# Substitutions in a nanobody against peptidyl-prolyl cis-trans isomerase-like 3

Target, peptidyl-prolyl cis-trans isomerase-like 3: MSVTLHTDVGDIKIEVFCERTPKTCENFLALCASNYYNGCVFHRNIKGFMVQTGDPTGTGRGGSSIWAKKFEDEYSEYLKHNVRGVVSMANNGPNTNGSQFFITYGKQPHLDMKYTVFGKVIDGLETLDELEKLPVNEKTYRPLNDVHIKDITIHANPFAQ

Starting nanobody, numbered sequentially along the chain: QVQLVETGGGLVQAGGSLRLSCAASGNIDKIYIMGWYRQAPGKQRELVAAINIFRYTNYADSVQGRFTISRDNAKNAVYLQMNSLTPEDTAVYFCNANVRLRDPSGRIYPYWGQGTQVTVSS

The two are predicted to dock like this:
């Protein structure tokens, strides 16, 4: 199972790890299918660290799961923040997952067993390069010009277009 | 532009019931979450109940089992059936909705109603 984020600066194709993170993937895929992420901005972008999105309010403080409440973490010793392009749920402490997620720009082992890794970028690393270059506000790390997820295509096959 | 209109508030004796209604109108594409918050004098506004587009519900512990939230997607409406009311349920009840507008931004914005007073007498 994979999705393509169609962004203002290019496409990002993400494989989702449904077997190891079944609840997280159920939430993410249902939010994609309902167009919940359409129009979301990349509201926090930190060079060398990660880029964060998935808040349909655009403020960085919003977003909800499909269950209308925060939900539990799904850690795995096989899923770590060990390369560029790891996709992981943002949270505000243990078991506070909603809709926000981030994509790592590199190895971030201090995030392991604190954030649920549920996917990886399998195509569109050039789009990540473009995101990482964007000028941001020096206090909030918000891109000076908003960059959006325009819409999302869901694929049954990771290699489909 | 979205407008939320609450109805159904009022005065009721302890042990009684009320049904709140809220209808959303305006430039609406989808309503992802609708719900009710309440605020008693001197207290912070708190979630009472919410229901999302997938029909999952979330209730405050203090109302679980006594209140039931439902929605009518065709009418863009949300309802709160409040049973076994106590004086501690006295508050202004606010309708809330997270709405995607029909505009090109595609973002979801929160909207609030004006509030309706619920008063439960001993």
């Amino acid at each position: 199972m994979s999705v393509t984020l169609h962004t203002d600066v290019g496409d990002i194709k993400i494989e989702v790890f449904c077997e190891r993170t079944p609840k997280t993937c159920e939430n993410f895929l249902a939010l994609c299918a309902s167009n919940y992420y359409n129009g979301c901005v990349f509201h926090r972008n930190i060079k060398g660290f990660m880029v964060q999105t998935g808040d349909p309010t655009g403020t960085g403080r919003g977003g909800s799961s499909i269950w209308a409440k925060k939900f539990e973490d799904e850690y795995s010793e096989y899923l770590k923040h060990n390369v560029r392009g790891v996709v992981s749920m943002a949270n505000n402490g243990p078991n506070t997952n909603g809709s926000q997620f981030f994509i790592t720009y590199g190895k971030q082992p201090h995030l392991d067993m604190k954030y649920t890794v549920f996917g990886k970028v399998i195509d569109g690393l050039e789009t990540l390069d473009e995101l990482e270059k964007l000028p941001v506000n020096e206090k909030t790390y918000r891109p000076l010009n908003d960059v959006h997820i325009k819409d999302i295509t869901i694929h049954a096959n990771p290699f489909a277009q | 532009q979205v407008q939320l209109v609450e109805t159904g508030g009022g005065l009721v004796q302890a042990g009684g019931s009320l049904r709140l209604s809220c209808a959303a109108s305006g430039n609406i594409d989808k309503i992802y979450i609708m719900g009710w918050y309440r605020q008693a004098p001197g207290k912070q506004r708190e979630l009472v109940a919410a229901i999302n587009i997938f029909r999952y519900t979330n209730y405050a512990d203090s109302v679980q089992g006594r209140f039931t939230i439902s929605r009518d997607n065709a009418k863009n409406a949300v309802y709160l059936q409040m049973n076994s009311l106590t004086p501690e349920d006295t508050a202004v009840y606010f309708c809330n909705a997270n709405v995607r507008l029909r505009d090109p931004s595609g973002r979801i914005y929160p909207y609030w109603g004006q509030g309706t007073q619920v008063t439960v007498s001993s």

All structures and outcomes here come from computational prediction, not from laboratory measurement.

1. R100E, in the binder's CDR3, gives a predicted loss against the starting design, which is the first reference. It turns a positive side chain negative, but neither version is placed reliably on the target, so contacts cannot explain the result.

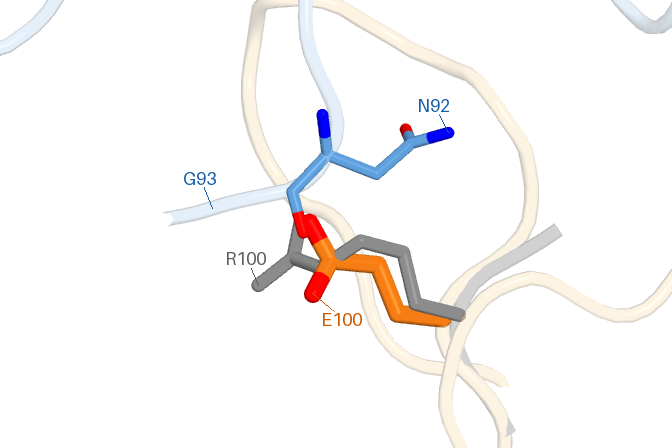
R100E near target Asn92 and Gly93, with the old binder overlaid on the new pose (old side chain gray, new orange, target blue). In every panel, a dashed line is a polar contact in that particular model; a bond that most other predictions lack is treated as absent in the text.

2. F54A, in CDR2, is computed to be unfavorable. Trimming the ring to a methyl group removes hydrophobic surface, though the binding position is uncertain both before and after.

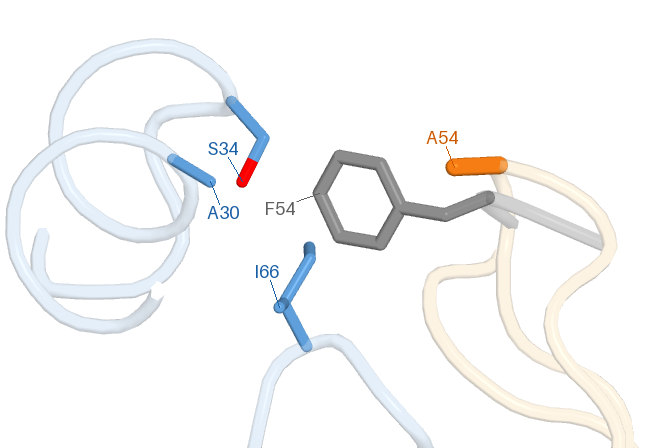
F54A with target Ala30, Ser34 and Ile66.

3. T57N/R100K/G106L leaves predicted binding about the same. It swaps a polar CDR2 residue, keeps the positive charge at 100 and adds bulk to CDR3. No dependable pose emerges, and the reference stays.

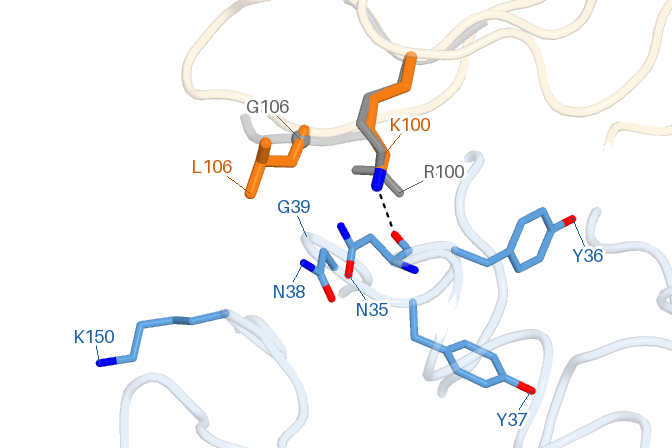
R100K and G106L with target Asn35 through Gly39 and Lys150.

4. For T57I/N58H, the predicted effect is negative. These CDR2 neighbors become more hydrophobic and larger, respectively, but there are no trustworthy contacts to show which matters.

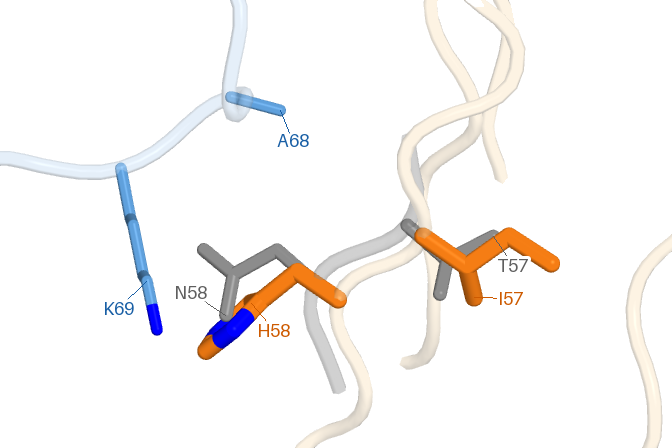
N58H and T57I with target Ala68 and Lys69.

5. F54W/N58A makes little predicted difference. A larger ring and a smaller side chain in CDR2 still leave the nanobody's placement unresolved, and neither is kept.

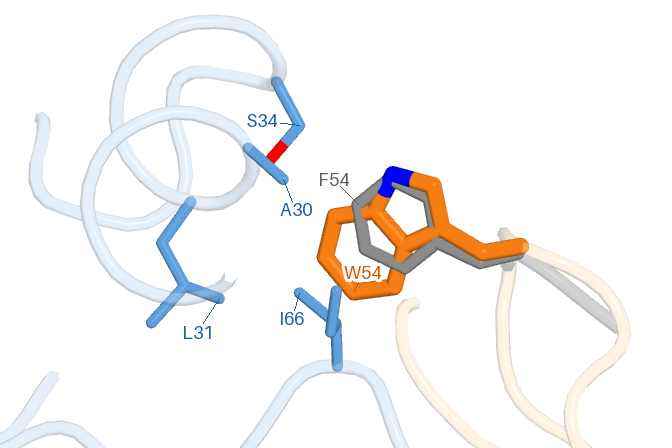
F54W with target Ala30, Leu31, Ser34 and Ile66.

6. R100K/I108L, both in CDR3, brings a large predicted gain and becomes the reference. The nanobody now has a well-defined pose. Its Lys100 hydrogen-bonds to the backbone of target Asn35, Tyr36 and Asn38 and lies against Tyr36, while its Leu108 rests on target Pro56 and forms a backbone-to-backbone hydrogen bond with it. Lysine's compact ammonium group plausibly suits a cluster of carbonyl oxygens, and leucine suits the nonpolar proline ring. Neither can take sole credit, and R100K brought no gain with different partners in candidate 3.

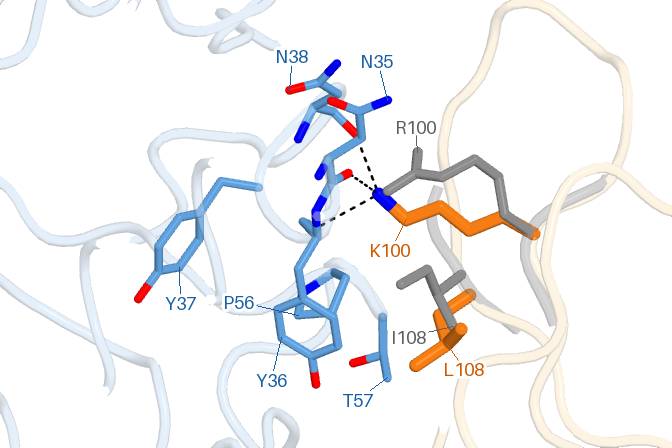
R100K and I108L with target Asn35 through Asn38, Pro56 and Thr57.

7. F54W/Y56Q/L108F is predicted to destabilize the complex greatly. In the reference, binder Phe54 sits against target Ala30, Leu31, Ser34 and Ile66, binder Tyr56 against Ile66 and Trp67, and binder Leu108 against Pro56. The candidate has no reliable pose. Larger rings may crowd two sites while glutamine covers the third poorly, but these effects cannot be separated.

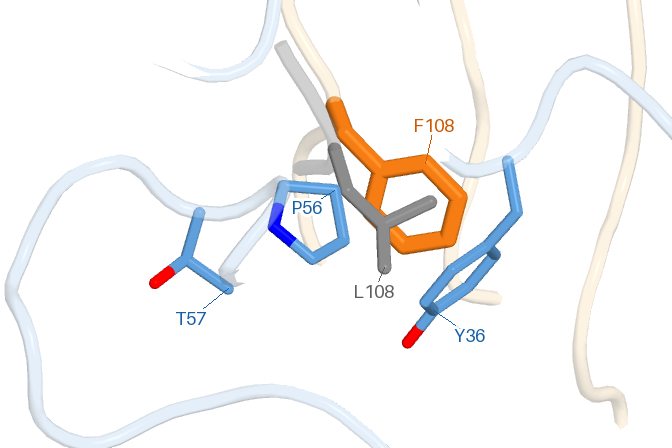
L108F overlaid on the reference pose, with target Tyr36, Pro56 and Thr57.

8. A large predicted loss follows F54T/Y56M/K100S, and the pose becomes uncertain. Both CDR2 rings that covered target Ile66 are gone, and serine is probably too short to reach the backbone atoms that binder Lys100 engaged. Any of the three could be responsible.

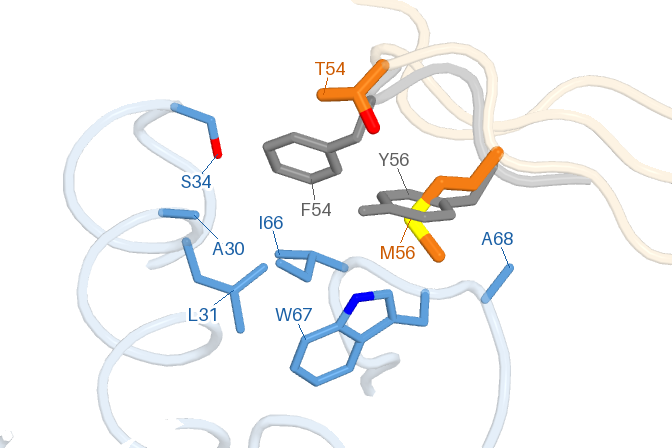
F54T and Y56M overlaid on the reference pose, with target Ala30, Leu31, Ser34 and Ile66 through Ala68.

9. Y56D/S105D/G106Y is computed to be strongly unfavorable, with no clear docking position. Aspartate at 56 would put a charge beside the target's hydrophobic Ile66 and Trp67. In the reference's CDR3, Ser105 only grazes target Gly39, and Gly106 brushes Asn38, Gly39 and Pro56, so added charge or bulk there may also contribute.

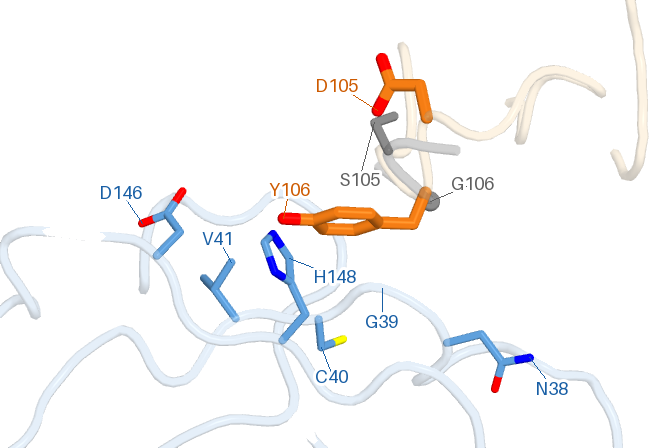
G106Y and S105D overlaid on the reference pose, with target Asn38 through Val41, Asp146 and His148.

10. S105H is predicted to boost binding and joins the reference. Where serine hardly reached target Gly39, the longer histidine lies against target His148. This new contact apparently outweighs the loss of packing between binder Lys100 and target Tyr36.

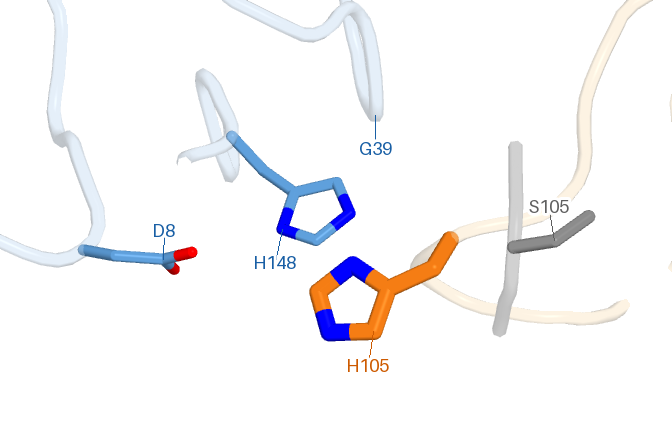
S105H with target Asp8, Gly39 and His148.

11. With K30I/N52S/G106F, the predicted effect is strongly negative and the pose is no longer dependable. In the reference, CDR1 residue Lys30 lightly contacts target Ser34 and Asn35, binder Asn52 hydrogen-bonds to the backbone of target Ile66, and binder Gly106 has no consistent partner. This candidate alone cannot assign the loss.

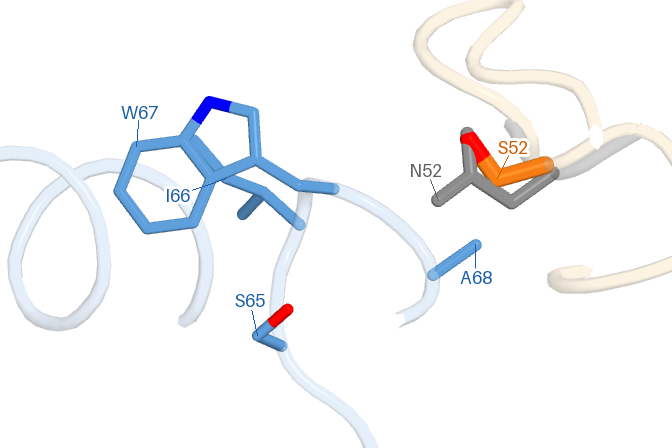
N52S overlaid on the reference pose, with target Ser65 through Ala68.

12. G106F alone is predicted to diminish binding sharply, again leaving no reliable pose. It is therefore enough to account for the previous result. Since the glycine had no stable contact to lose, CDR3 may need its flexibility, or may lack room for a ring here.

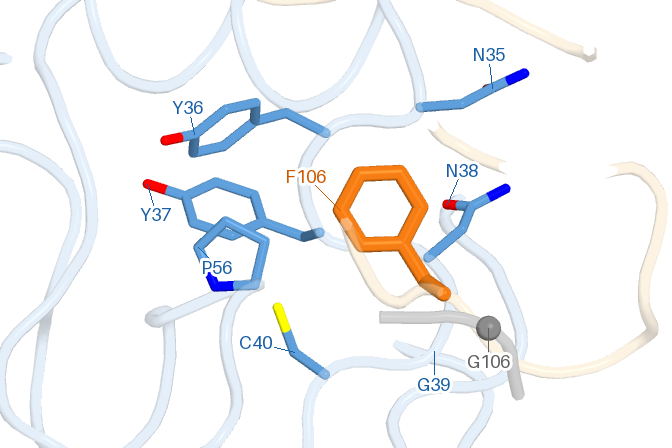
G106F overlaid on the reference pose, with target Asn35 through Cys40 and Pro56.

13. N52S/N98E/H105S yields a predicted gain and becomes the reference. Binder Ser52 keeps the hydrogen bond to the target's Ile66 backbone, Glu98 in CDR3 just reaches target Ser64, and Ser105 trades the His148 contact for a faint one with Gly39.

Other contacts shift too. Binder Ile33 and Asn58 now meet target Ala68 and Lys69, respectively, and binder Tyr56 hydrogen-bonds to target Glu26. Binder Tyr32 loses its bond to the Asn35 backbone, and binder Phe54 leaves Leu31. The shorter serine at 52 may let CDR2 settle closer, though the three substitutions share the credit.

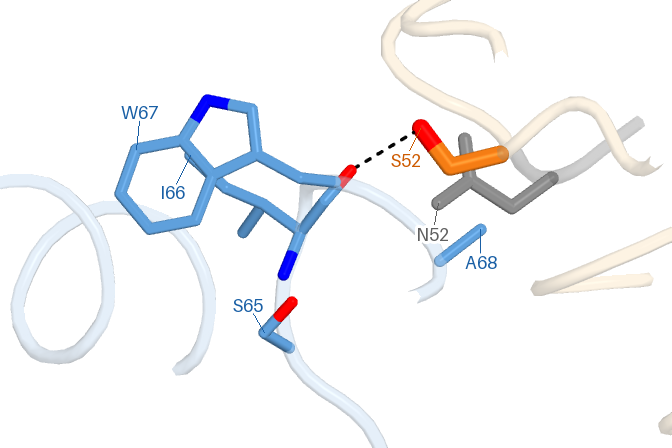
N52S with target Ser65 through Ala68.

14. K30V produces a large predicted loss. In the current reference, binder Lys30 hydrogen-bonds to the backbone of target Ser34, whereas valine makes no lasting contact. Reach and a hydrogen-bond donor both seem to matter at this CDR1 position.

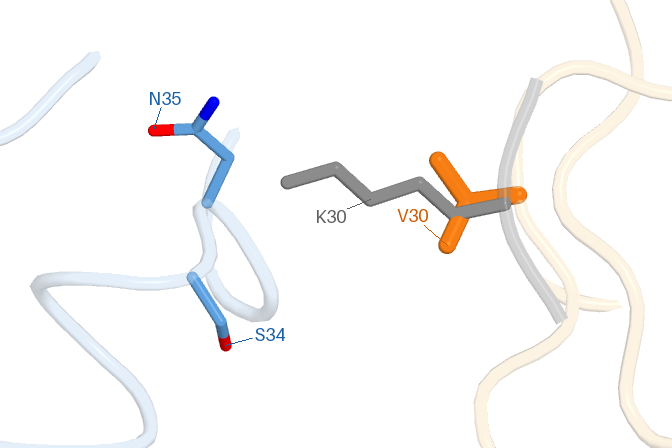
K30V with target Ser34 and Asn35.

15. Y32I, also in CDR1, is predicted to destabilize the complex severely. Binder Tyr32 hydrogen-bonds to the target's Ser34 backbone and lies against target Tyr36, while the isoleucine version has no settled pose. An aliphatic side chain probably cannot replace a ring and a hydroxyl together.

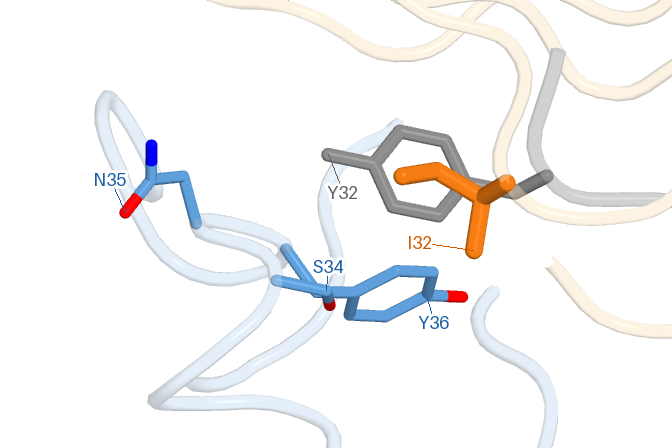
Y32I with target Ser34, Asn35 and Tyr36.

16. S52N/L108I, restoring two starting residues, is computed to be highly unfavorable. Binder Asn52 still bonds to the target's Ile66 backbone and now contacts Ala68. Binder Ile108 keeps target Tyr36 and Pro56, including the backbone bond, but misses Thr57, which leucine reached.

Binder Tyr32 regains its bond to target Asn35, but three contacts gained in candidate 13 disappear: binder Ile33 with Ala68, Tyr56 with Glu26, and Asn58 with Lys69. This supports the idea that residue 52 sets how CDR2 sits, although the change at 108 may also contribute.

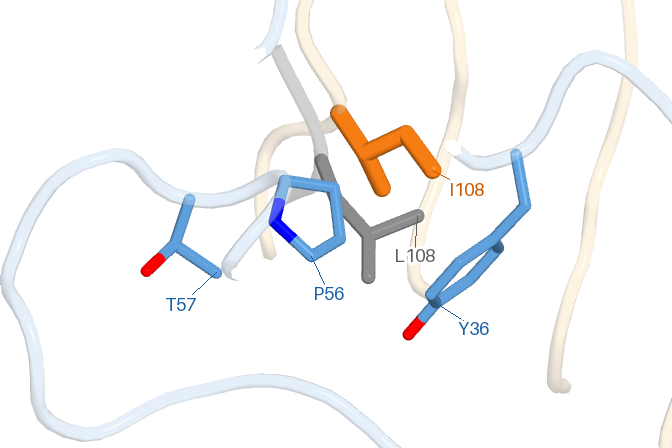
L108I with target Tyr36, Pro56 and Thr57.

17. Y56L is predicted to diminish binding. Leucine still covers target Ile66 and Trp67 but cannot make the tyrosine's hydrogen bond to target Glu26. Hydrophobic packing thus appears to be only part of this CDR2 residue's role.

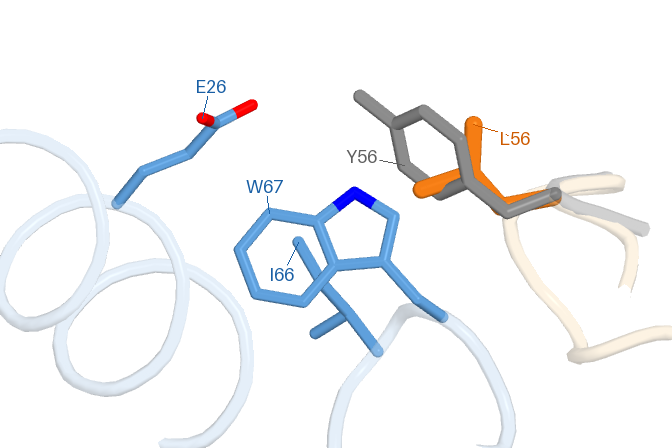
Y56L with target Glu26, Ile66 and Trp67.

The best design overall is candidate 13, which carries N52S/N98E/R100K/I108L relative to the start and shows a large predicted gain over it, with a confidently modelled interface.

Its sequence: QVQLVETGGGLVQAGGSLRLSCAASGNIDKIYIMGWYRQAPGKQRELVAAISIFRYTNYADSVQGRFTISRDNAKNAVYLQMNSLTPEDTAVYFCNAEVKLRDPSGRLYPYWGQGTQVTVSS

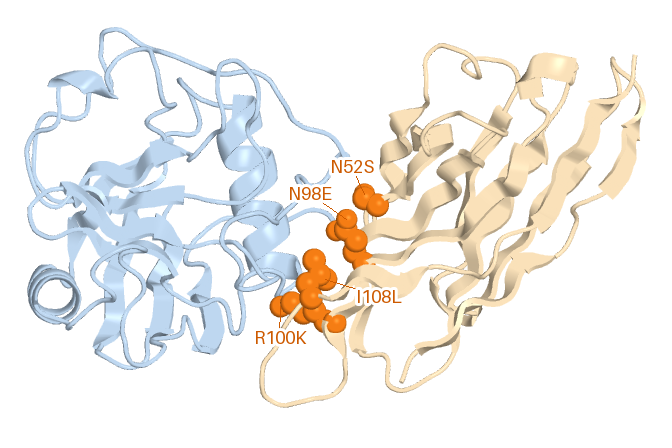
The whole final complex, with the target pale blue, the binder pale orange and side chains that differ from the start as orange spheres.

Against this target, the predictions favor hydrogen-bond donors that reach the exposed backbone from Ser34 to Asn38. Binder Lys30 and Tyr32 engage Ser34, with the tyrosine ring also covering target Tyr36, and binder Lys100 engages Asn35, Tyr36 and Asn38. Nearby, leucine at binder position 108 fits against target Tyr36, Pro56 and Thr57.

In CDR2, they favor phenylalanine at 54 over target Ala30, Ser34 and Ile66, and tyrosine at 56, which both covers Ile66 and Trp67 and bonds to Glu26. A small polar residue at 52 bonds to the Ile66 backbone and appears to let binder Ile33 and Asn58 reach target Ala68 and Lys69. The evidence for 52, 100 and 108 comes mostly from combined substitutions. Position 105 is more permissive: histidine gives a predicted gain in one background, yet the best design has serine.

The predictions argue against aliphatic replacements for binder Lys30, Tyr32 or Tyr56, against a bulky ring in place of Gly106 and, less firmly, against stripping the ring from 54 or the positive charge from 100.